Mutational analysis of a nanobody designed against Gar1

Gar1 is a component of the H/ACA RNA-protein complex, which converts uridine in RNA to pseudouridine. The target here is Gar1 from Candidatus Methanomassiliicoccus intestinalis, possibly a single domain of it. The binding site spans several strands and their neighbouring loops, and mixes hydrophobic, acidic and basic side chains. All structures and binding effects described here are computed, and none has been measured.

The target sequence is: MKFLGTVSKINYDGKLIVRGSFAPNPRDRIVDNRNKPVGQVGRVFGPVDSPYILVRPNGKGGMLSLIGKQVYIEEVTYNAKGKRRDRRN

The starting binder, a nanobody numbered sequentially along its chain, is: QVQLVESGGGLVQPGGSLRLSCAASGFTSGISVMGWYRQAPGKQRELVARFYSYGGTNYADSVKGRFTISGDNAKNTVYLQMNSLKPEDTAVYYCNAIVLSDDDFDASYDYWGQGTQVTVSS

A model of the two together, with the target as the first chain:
């Protein structure tokens, strides 16, 4: 997993704002330091080398202590065999 | 059918307590935020409290320490415990639910209940 940034704010509608160290791709999956799901990247705006990243949260289950949380881009593992959705990024 | 059903409003003396409930039904997507707003006659609707699906809360300064929002995710229900009520808390209280859009990843939609009257009077 690749370090993305730190959760800085929670919006009124429940989306997260991450202050990033780089601009991720839209829909990139975001995890915590234990590789547990946090959400997916939406809009990216602001400075190129220190962007603001809008993250749509997972919306269910175990809650994280969110503000101040370090978050990461989930590493994609391609399975050359087995039954996965075949269109992996 | 999407519905928000409020209950628990009424008439109470100053210093009294009320507990409001809001039950959500008919939502096909998860609810991101549930909350309470209020509107007194001749005033704008104002935030009272928010309950985020992942556990956080937010309160208006005027109610901190007196009001507590809580949720029951299994029932898609939120509660507002209102203690130490004052005449200035008299208003119609509206339940609000916010759902993140399935069609537009960056958009959200608000849903509102019909409101329940809270009157604090001697």
């Amino acid at each position: 997993m690749k370090f993305l940034g730190t959760v800085s704010k929670i919006n009124y509608d429940g989306k997260l704002i991450v202050r990033g160290s780089f601009a991720p791709n839209p829909r990139d999956r975001i995890v915590d330091n234990r590789n547990k799901p946090v959400g997916q990247v939406g809009r990216v705006f602001g400075p190129v080398d220190s962007p603001y990243i809008l993250v749509r949260p997972n919306g269910k289950g175990g809650m994280l202590s969110l503000i101040g949380k370090q978050v990461y881009i989930e590493e994609v593992t391609y399975n050359a065999k087995g039954k996965r959705r075949d269109r992996r990024n | 059918q999407v519905q928000l059903v409020e209950s628990g409003g009424g008439l109470v003396q100053p210093g009294g307590s009320l507990r409001l409930s809001c039950a959500a039904s008919g939502f096909t997507s998860g609810i991101s935020v549930m909350g309470w707003y209020r509107q007194a006659p001749g005033k704008q609707r104002e935030l009272v409290a928010r309950f985020y699906s992942y556990g956080g809360t937010n309160y208006a300064d005027s109610v901190k320490g007196r009001f507590t929002i809580s949720g029951d995710n299994a029932k898609n229900t939120v509660y507002l415990q209102m203690n130490s009520l004052k005449p200035e808390d008299t208003a119609v209280y509206y339940c609000n639910a916010i759902v993140l859009s399935d069609d537009d990843f960056d958009a959200s939609y608000d849903y509102w209940g019909q409101g329940t009257q809270v009157t604090v009077s001697s």

In the starting model, the binder's CDR1 meets target Asp13, while CDR2 rests on Tyr12 and a largely hydrophobic patch around Ile10 and Pro57. CDR3 reaches from Tyr12 and Asp13 across a basic surface that includes Lys15, Arg27 and Arg56. All mutations are in the binder. Each mutant is made from, and compared with, the best design so far, called the reference, which is initially the starting binder.

S101I and F105P together likely make the binder far looser than the reference. In CDR3, Ser101 hydrogen-bonds through its backbone to target Arg56, and Phe105 packs against Arg27, Gln40, Gly42 and Arg56. The mutant cannot be placed reliably on the target. Proline removes the aromatic surface and branched isoleucine may restrict the loop, but their effects cannot be separated.

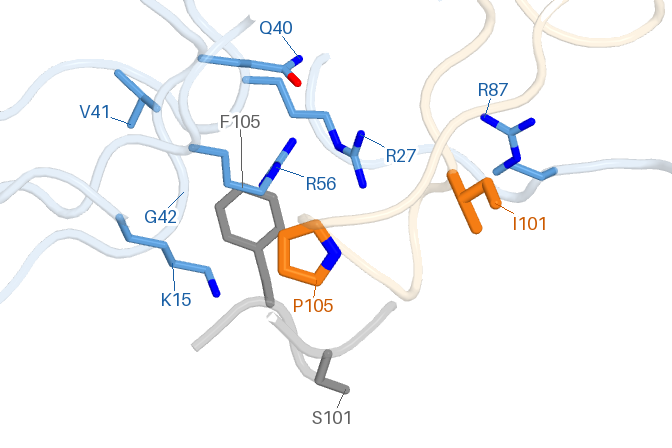
F105P and S101I near target Arg27, Gln40, Gly42 and Arg56, with old side chains in gray, new ones in orange and target residues in blue. Only one of the repeated predictions is pictured each time, with dashes for its possible hydrogen bonds; the text follows the consensus of the predictions, so the two can differ.

Per the model, Y54W with F105E probably lowers affinity sharply. Tyr54 of CDR2 lies against target Ile10, Gly14, Pro57, Met63 and Leu66, whereas the mutant has no dependable binding position. Tryptophan may crowd this patch, and glutamate, although complementary to the arginines around Phe105, lacks a flat packing face. Either could be responsible.

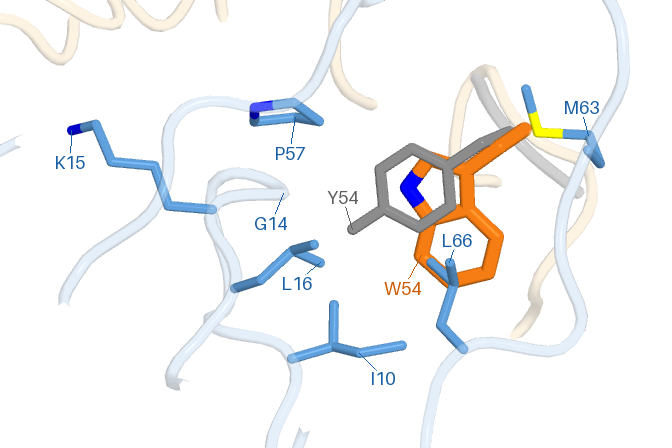
Y54W laid onto the reference pose, among target Ile10, Gly14, Pro57, Met63 and Leu66.

The Y54F mutant is predicted to bind much less strongly. It keeps the ring that covers the hydrophobic patch and loses only the hydroxyl, yet its docking becomes uncertain. The starting contacts at this position are all packing contacts and do not explain the loss, although the hydroxyl may have a polar role.

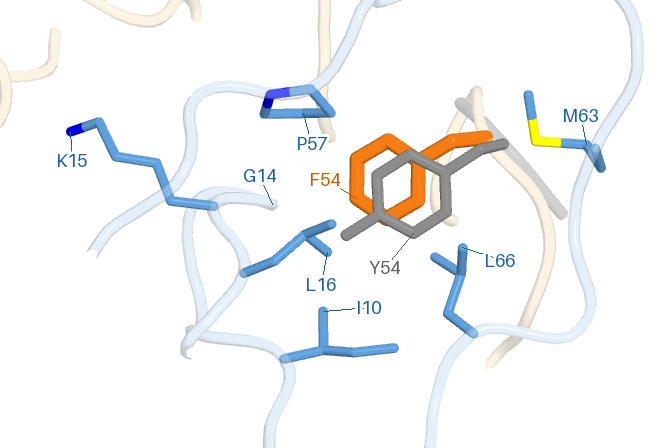
Y54F laid onto the reference pose, near target Ile10, Gly14, Leu16 and Pro57.

With L100F in place, predicted binding falls steeply. Leu100 of CDR3 sits among target Asp13, Lys15 and Arg56, whose side chains offer aliphatic stretches for packing. No clear arrangement emerges with phenylalanine, suggesting that a larger, rigid ring fits this space poorly.

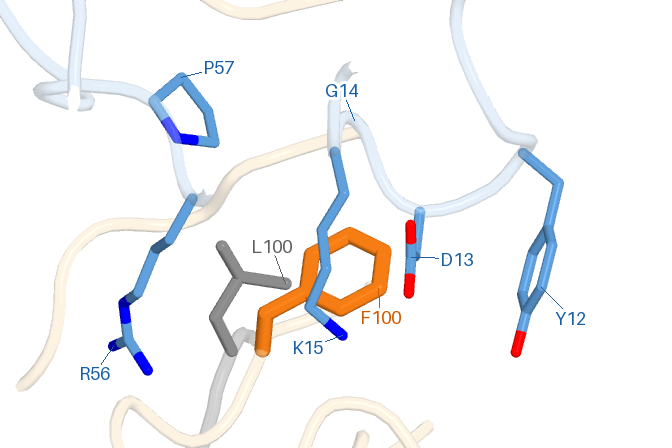
L100F laid onto the reference pose, near target Asp13, Lys15 and Arg56.

R50Y produces looser modelled binding than the reference. Arg50 of CDR2 packs against target Tyr12, and with tyrosine in its place the complex is poorly defined. Arginine's reach and its positive charge, which can interact favourably with an aromatic ring, may suit this contact better than another ring does.

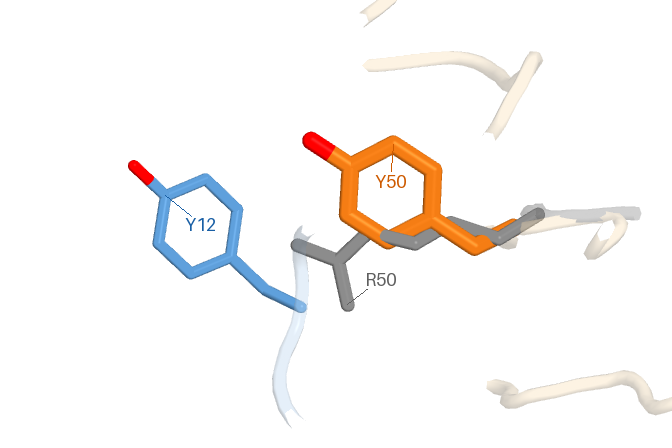
R50Y beside target Tyr12.

S101F likely makes the binder much looser. The backbone hydrogen bond from Ser101 to target Arg56 could in principle survive substitution, but the model cannot settle on a complex. A bulky side chain may disturb the shape of CDR3, which would also fit the earlier mutant containing S101I.

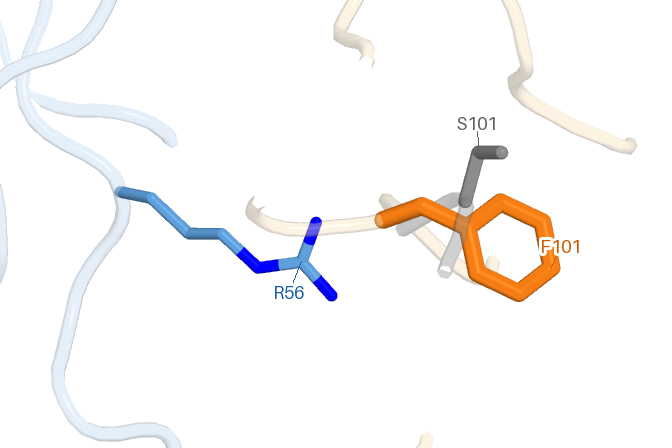
S101F laid onto the reference pose, beside target Arg56.

In the model, Y54V with D106F probably lowers affinity greatly. Valine offers less surface than Tyr54 to the hydrophobic patch. Asp106 of CDR3 hydrogen-bonds through its backbone to target Lys15 and also bonds to the backbone of Arg43, so phenylalanine brings a nonpolar ring into a polar setting. The mutant's placement is unreliable, and neither mutation can be blamed alone.

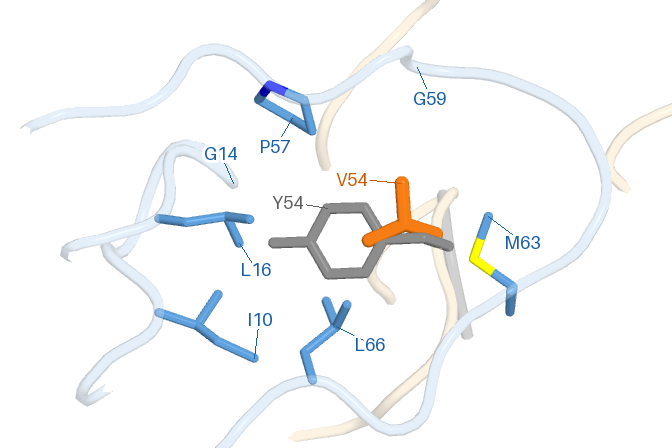
Y54V laid onto the reference pose, near target Ile10, Pro57, Met63 and Leu66.

The mutant carrying S53R and L100A is expected to bind far less strongly. Ser53 of CDR2 has no persistent target contact, while Leu100 packs among target Asp13, Lys15 and Arg56. No trustworthy complex results. Alanine may leave a gap, and arginine adds positive charge near an already basic site, but the two are not tested separately.

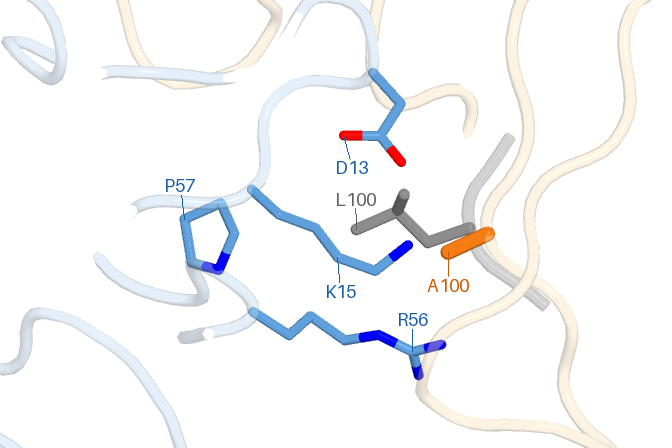
L100A near target Asp13, Lys15, Arg56 and Pro57.

With A107G in place, predicted binding rises. This CDR3 position only grazes target Lys15, as either alanine or glycine, so the contacts do not explain the gain. Glycine may allow a backbone conformation that seats its neighbours better. The A107G mutant becomes the reference.

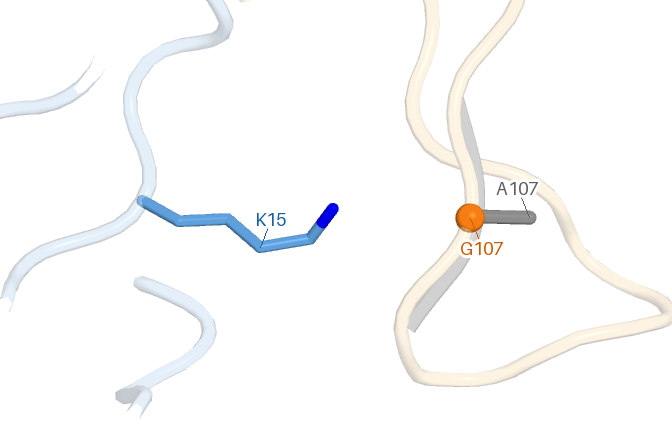
A107G beside target Lys15.

S53Y produces far looser predicted binding than this new reference. Ser53 makes no lasting contact, and the tyrosine mutant cannot be docked with any certainty. No lost contact at this position accounts for the result, though the ring may be hard to accommodate in CDR2 as it stands.

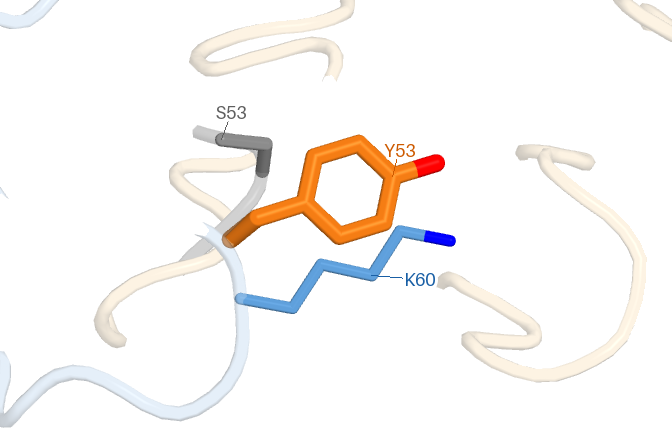
S53Y near target Lys60.

N58L likely makes the binder much looser. The binder's Asn58, in CDR2, does not engage the target consistently, yet leucine leaves the complex ill-defined. Any cause is presumably indirect, and the contacts do not reveal it.

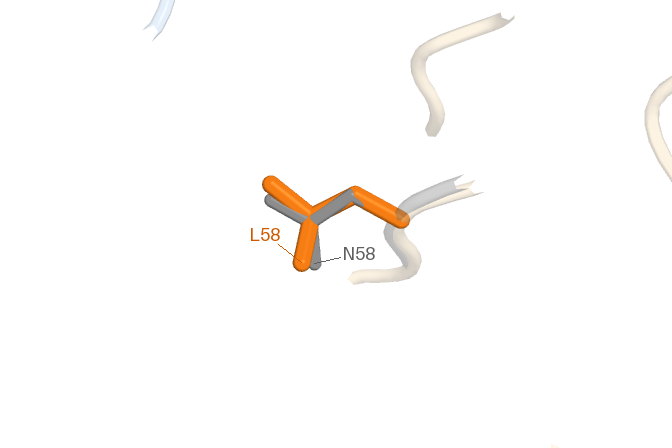
N58L laid onto the reference pose, with no target residue close enough to draw.

According to the model, S53Y with D110H probably lowers affinity. Tyr53 only brushes target Gly61 and Gly62, and neighbouring Tyr54 loses its packing on Gly14. In CDR3, His110 packs against target Tyr12, which Asp110 scarcely reaches. The loss is milder than with S53Y alone, hinting that histidine helps, and the reference still carries only A107G.

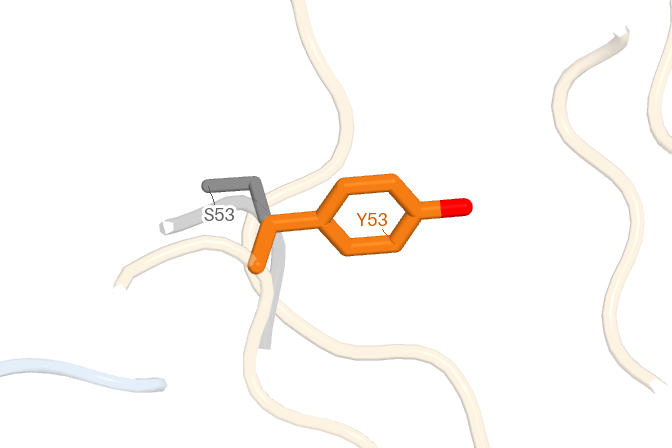
S53Y in the double mutant, with no target residue close enough to draw.

The mutant combining G56Y and D110H is predicted to bind more strongly. In CDR2, Gly56 makes only glancing contact with target Leu64, whereas Tyr56 packs on Ile10. His110 again lies against target Tyr12. Elsewhere, target Arg56 gains a hydrogen bond from the Leu100 backbone and recovers a salt bridge with Asp102, present in the starting model but absent from the reference. Both rings plausibly help by covering nonpolar surface, although the credit cannot be divided. Both mutations join A107G in the reference.

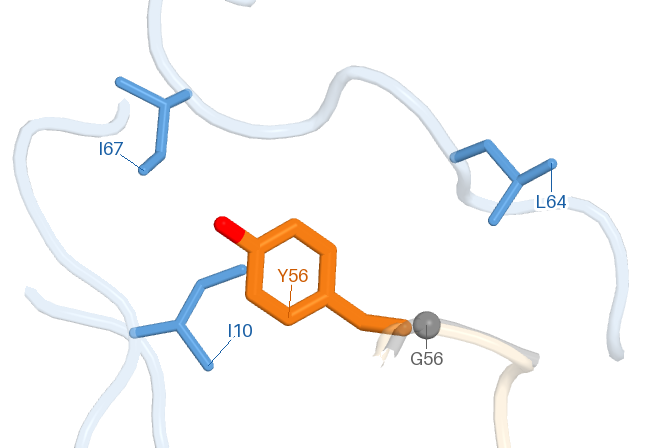
G56Y near target Ile10, Leu64 and Ile67.

With N58L added to this reference, predicted binding stays about level. Neither asparagine nor leucine holds a contact with the target. The earlier penalty therefore seems to depend on the background, perhaps because the added rings now steady the complex. N58L is not carried forward.

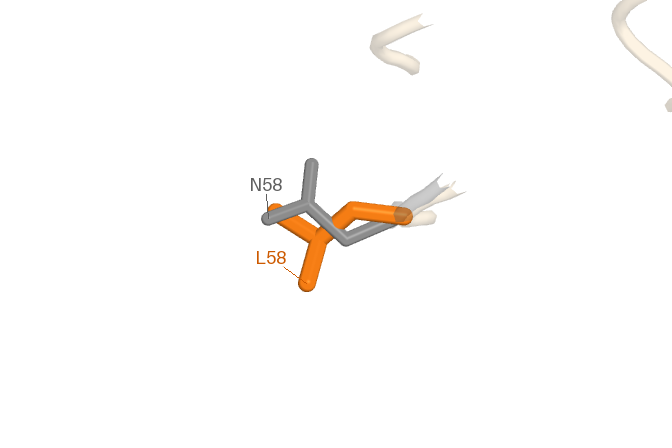
N58L, with no target residue close enough to draw.

V33R produces much looser computed binding than the reference. Val33 of CDR1 packs against target Asp13, and the arginine mutant finds no well-defined position. Although arginine could pair with aspartate, it is probably too long for a space that valine already fills.

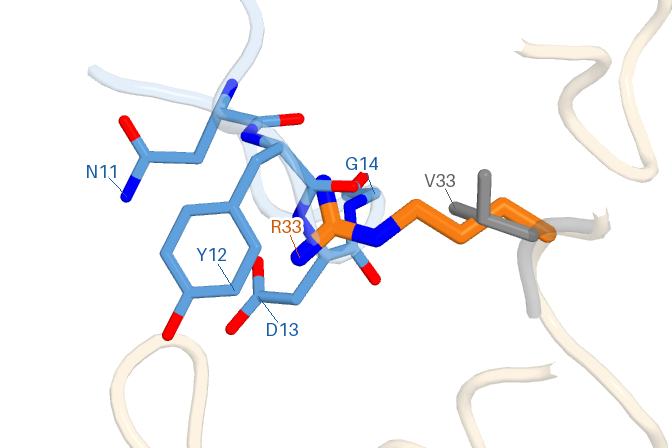
V33R laid onto the reference pose, near target Asn11, Tyr12, Asp13 and Gly14.

D106R likely makes the binder looser. Asp106 hydrogen-bonds to target Lys15 and the Arg43 backbone, and packs on Arg43 and Leu54, whereas Arg106 merely skims Lys15 and Arg43. Leu100 and Asp102 also lose their bonds to target Arg56, and Phe105 leaves Arg27. A long, positive side chain facing this basic surface plausibly displaces much of CDR3.

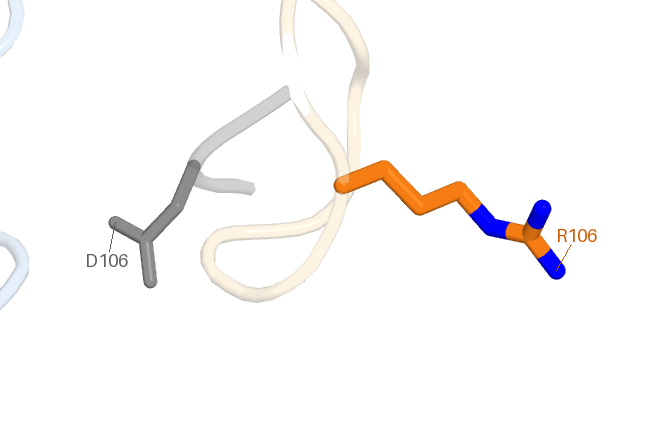
D106R with the reference binder laid onto the mutant's pose, and no target residue close enough to draw.

Per the model, Y56W with S108H probably leaves affinity about unchanged. Trp56 packs on target Ile10 as Tyr56 does. Ser108 of CDR3, now only marginally in contact with target Tyr12, Asp13 and Lys15, gives way to a histidine that packs on and hydrogen-bonds to Tyr12 and Asp13. The new contacts bring no net gain, possibly because burying polar groups has a cost or because the mutations offset each other. Neither is kept.

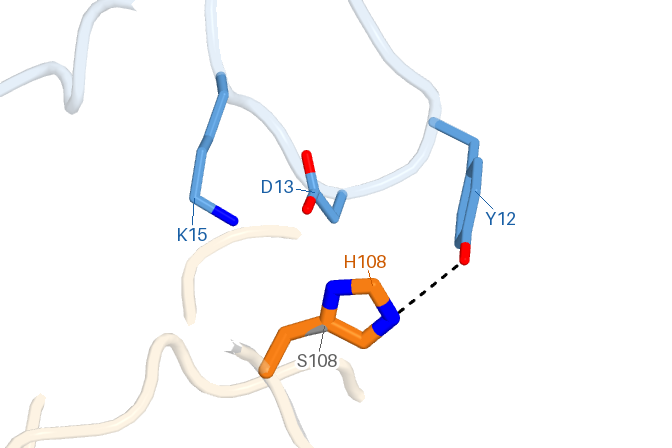
S108H near target Tyr12, Asp13 and Lys15.

The S53Y mutant of the current reference is expected to bind more strongly. Where serine has no stable contact, Tyr53 packs on target Pro57 and hydrogen-bonds to the backbone of target Asn58 and Gly59. Tyr54 gains backbone-to-backbone hydrogen bonds with Gly62 and Met63, and Leu100 now reaches Pro57. This mutant differs from the one pairing S53Y with D110H only by G56Y, so Tyr56 may position CDR2 where Tyr53 can engage the target loop. S53Y is retained.

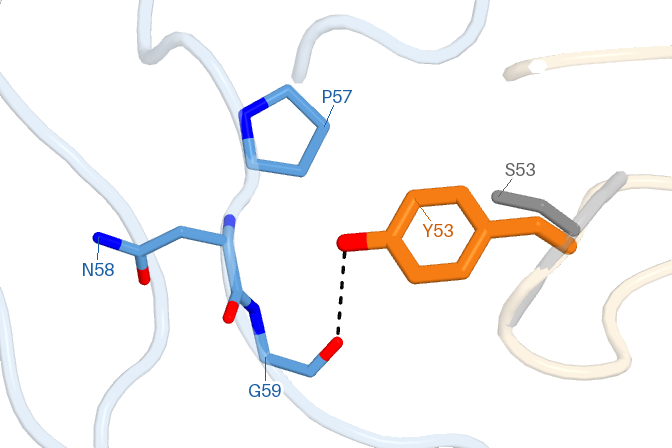
S53Y beside target Pro57, Asn58 and Gly59.

The best design overall thus carries S53Y, G56Y, A107G and D110H. It is predicted to bind far more strongly than the starting binder, with a confidently modelled interface. Its sequence is: QVQLVESGGGLVQPGGSLRLSCAASGFTSGISVMGWYRQAPGKQRELVARFYYYGYTNYADSVKGRFTISGDNAKNTVYLQMNSLKPEDTAVYYCNAIVLSDDDFDGSYHYWGQGTQVTVSS

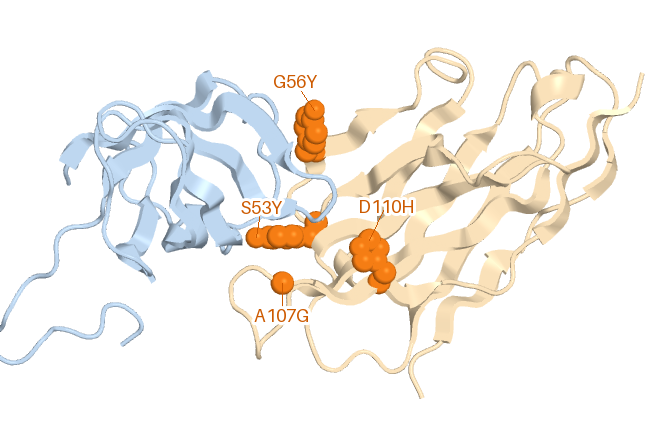
The final complex, with the target in pale blue, the binder in pale orange and the mutated side chains as orange spheres.

Against this target, the predictions favour an aromatic CDR2. The binder's Tyr52 and a large ring at position 56 cover target Ile10, while Tyr54, for which even phenylalanine is a poor substitute, lies on Gly14, Pro57 and Leu66. Tyrosine at position 53 adds packing and hydrogen bonds along the loop beginning at target Pro57, but is favoured only in the background containing Tyr56 and His110. Around target Tyr12 and Asp13, the preferred arrangement has Ser32, a compact Val33, Arg50, Ile98 and a ring at position 110.

On the basic surface around target Lys15, Arg43 and Arg56, the predictions favour a CDR3 with medium-sized Leu100, small Ser101, acidic Asp102 and Asp106, and flexible Gly107. Phe105 also seems worth keeping for its broad packing, although it is never mutated alone. The changes to avoid are added bulk at binder positions 33, 100 and 101, replacement of Arg50 or Tyr54, and positive charge at position 106.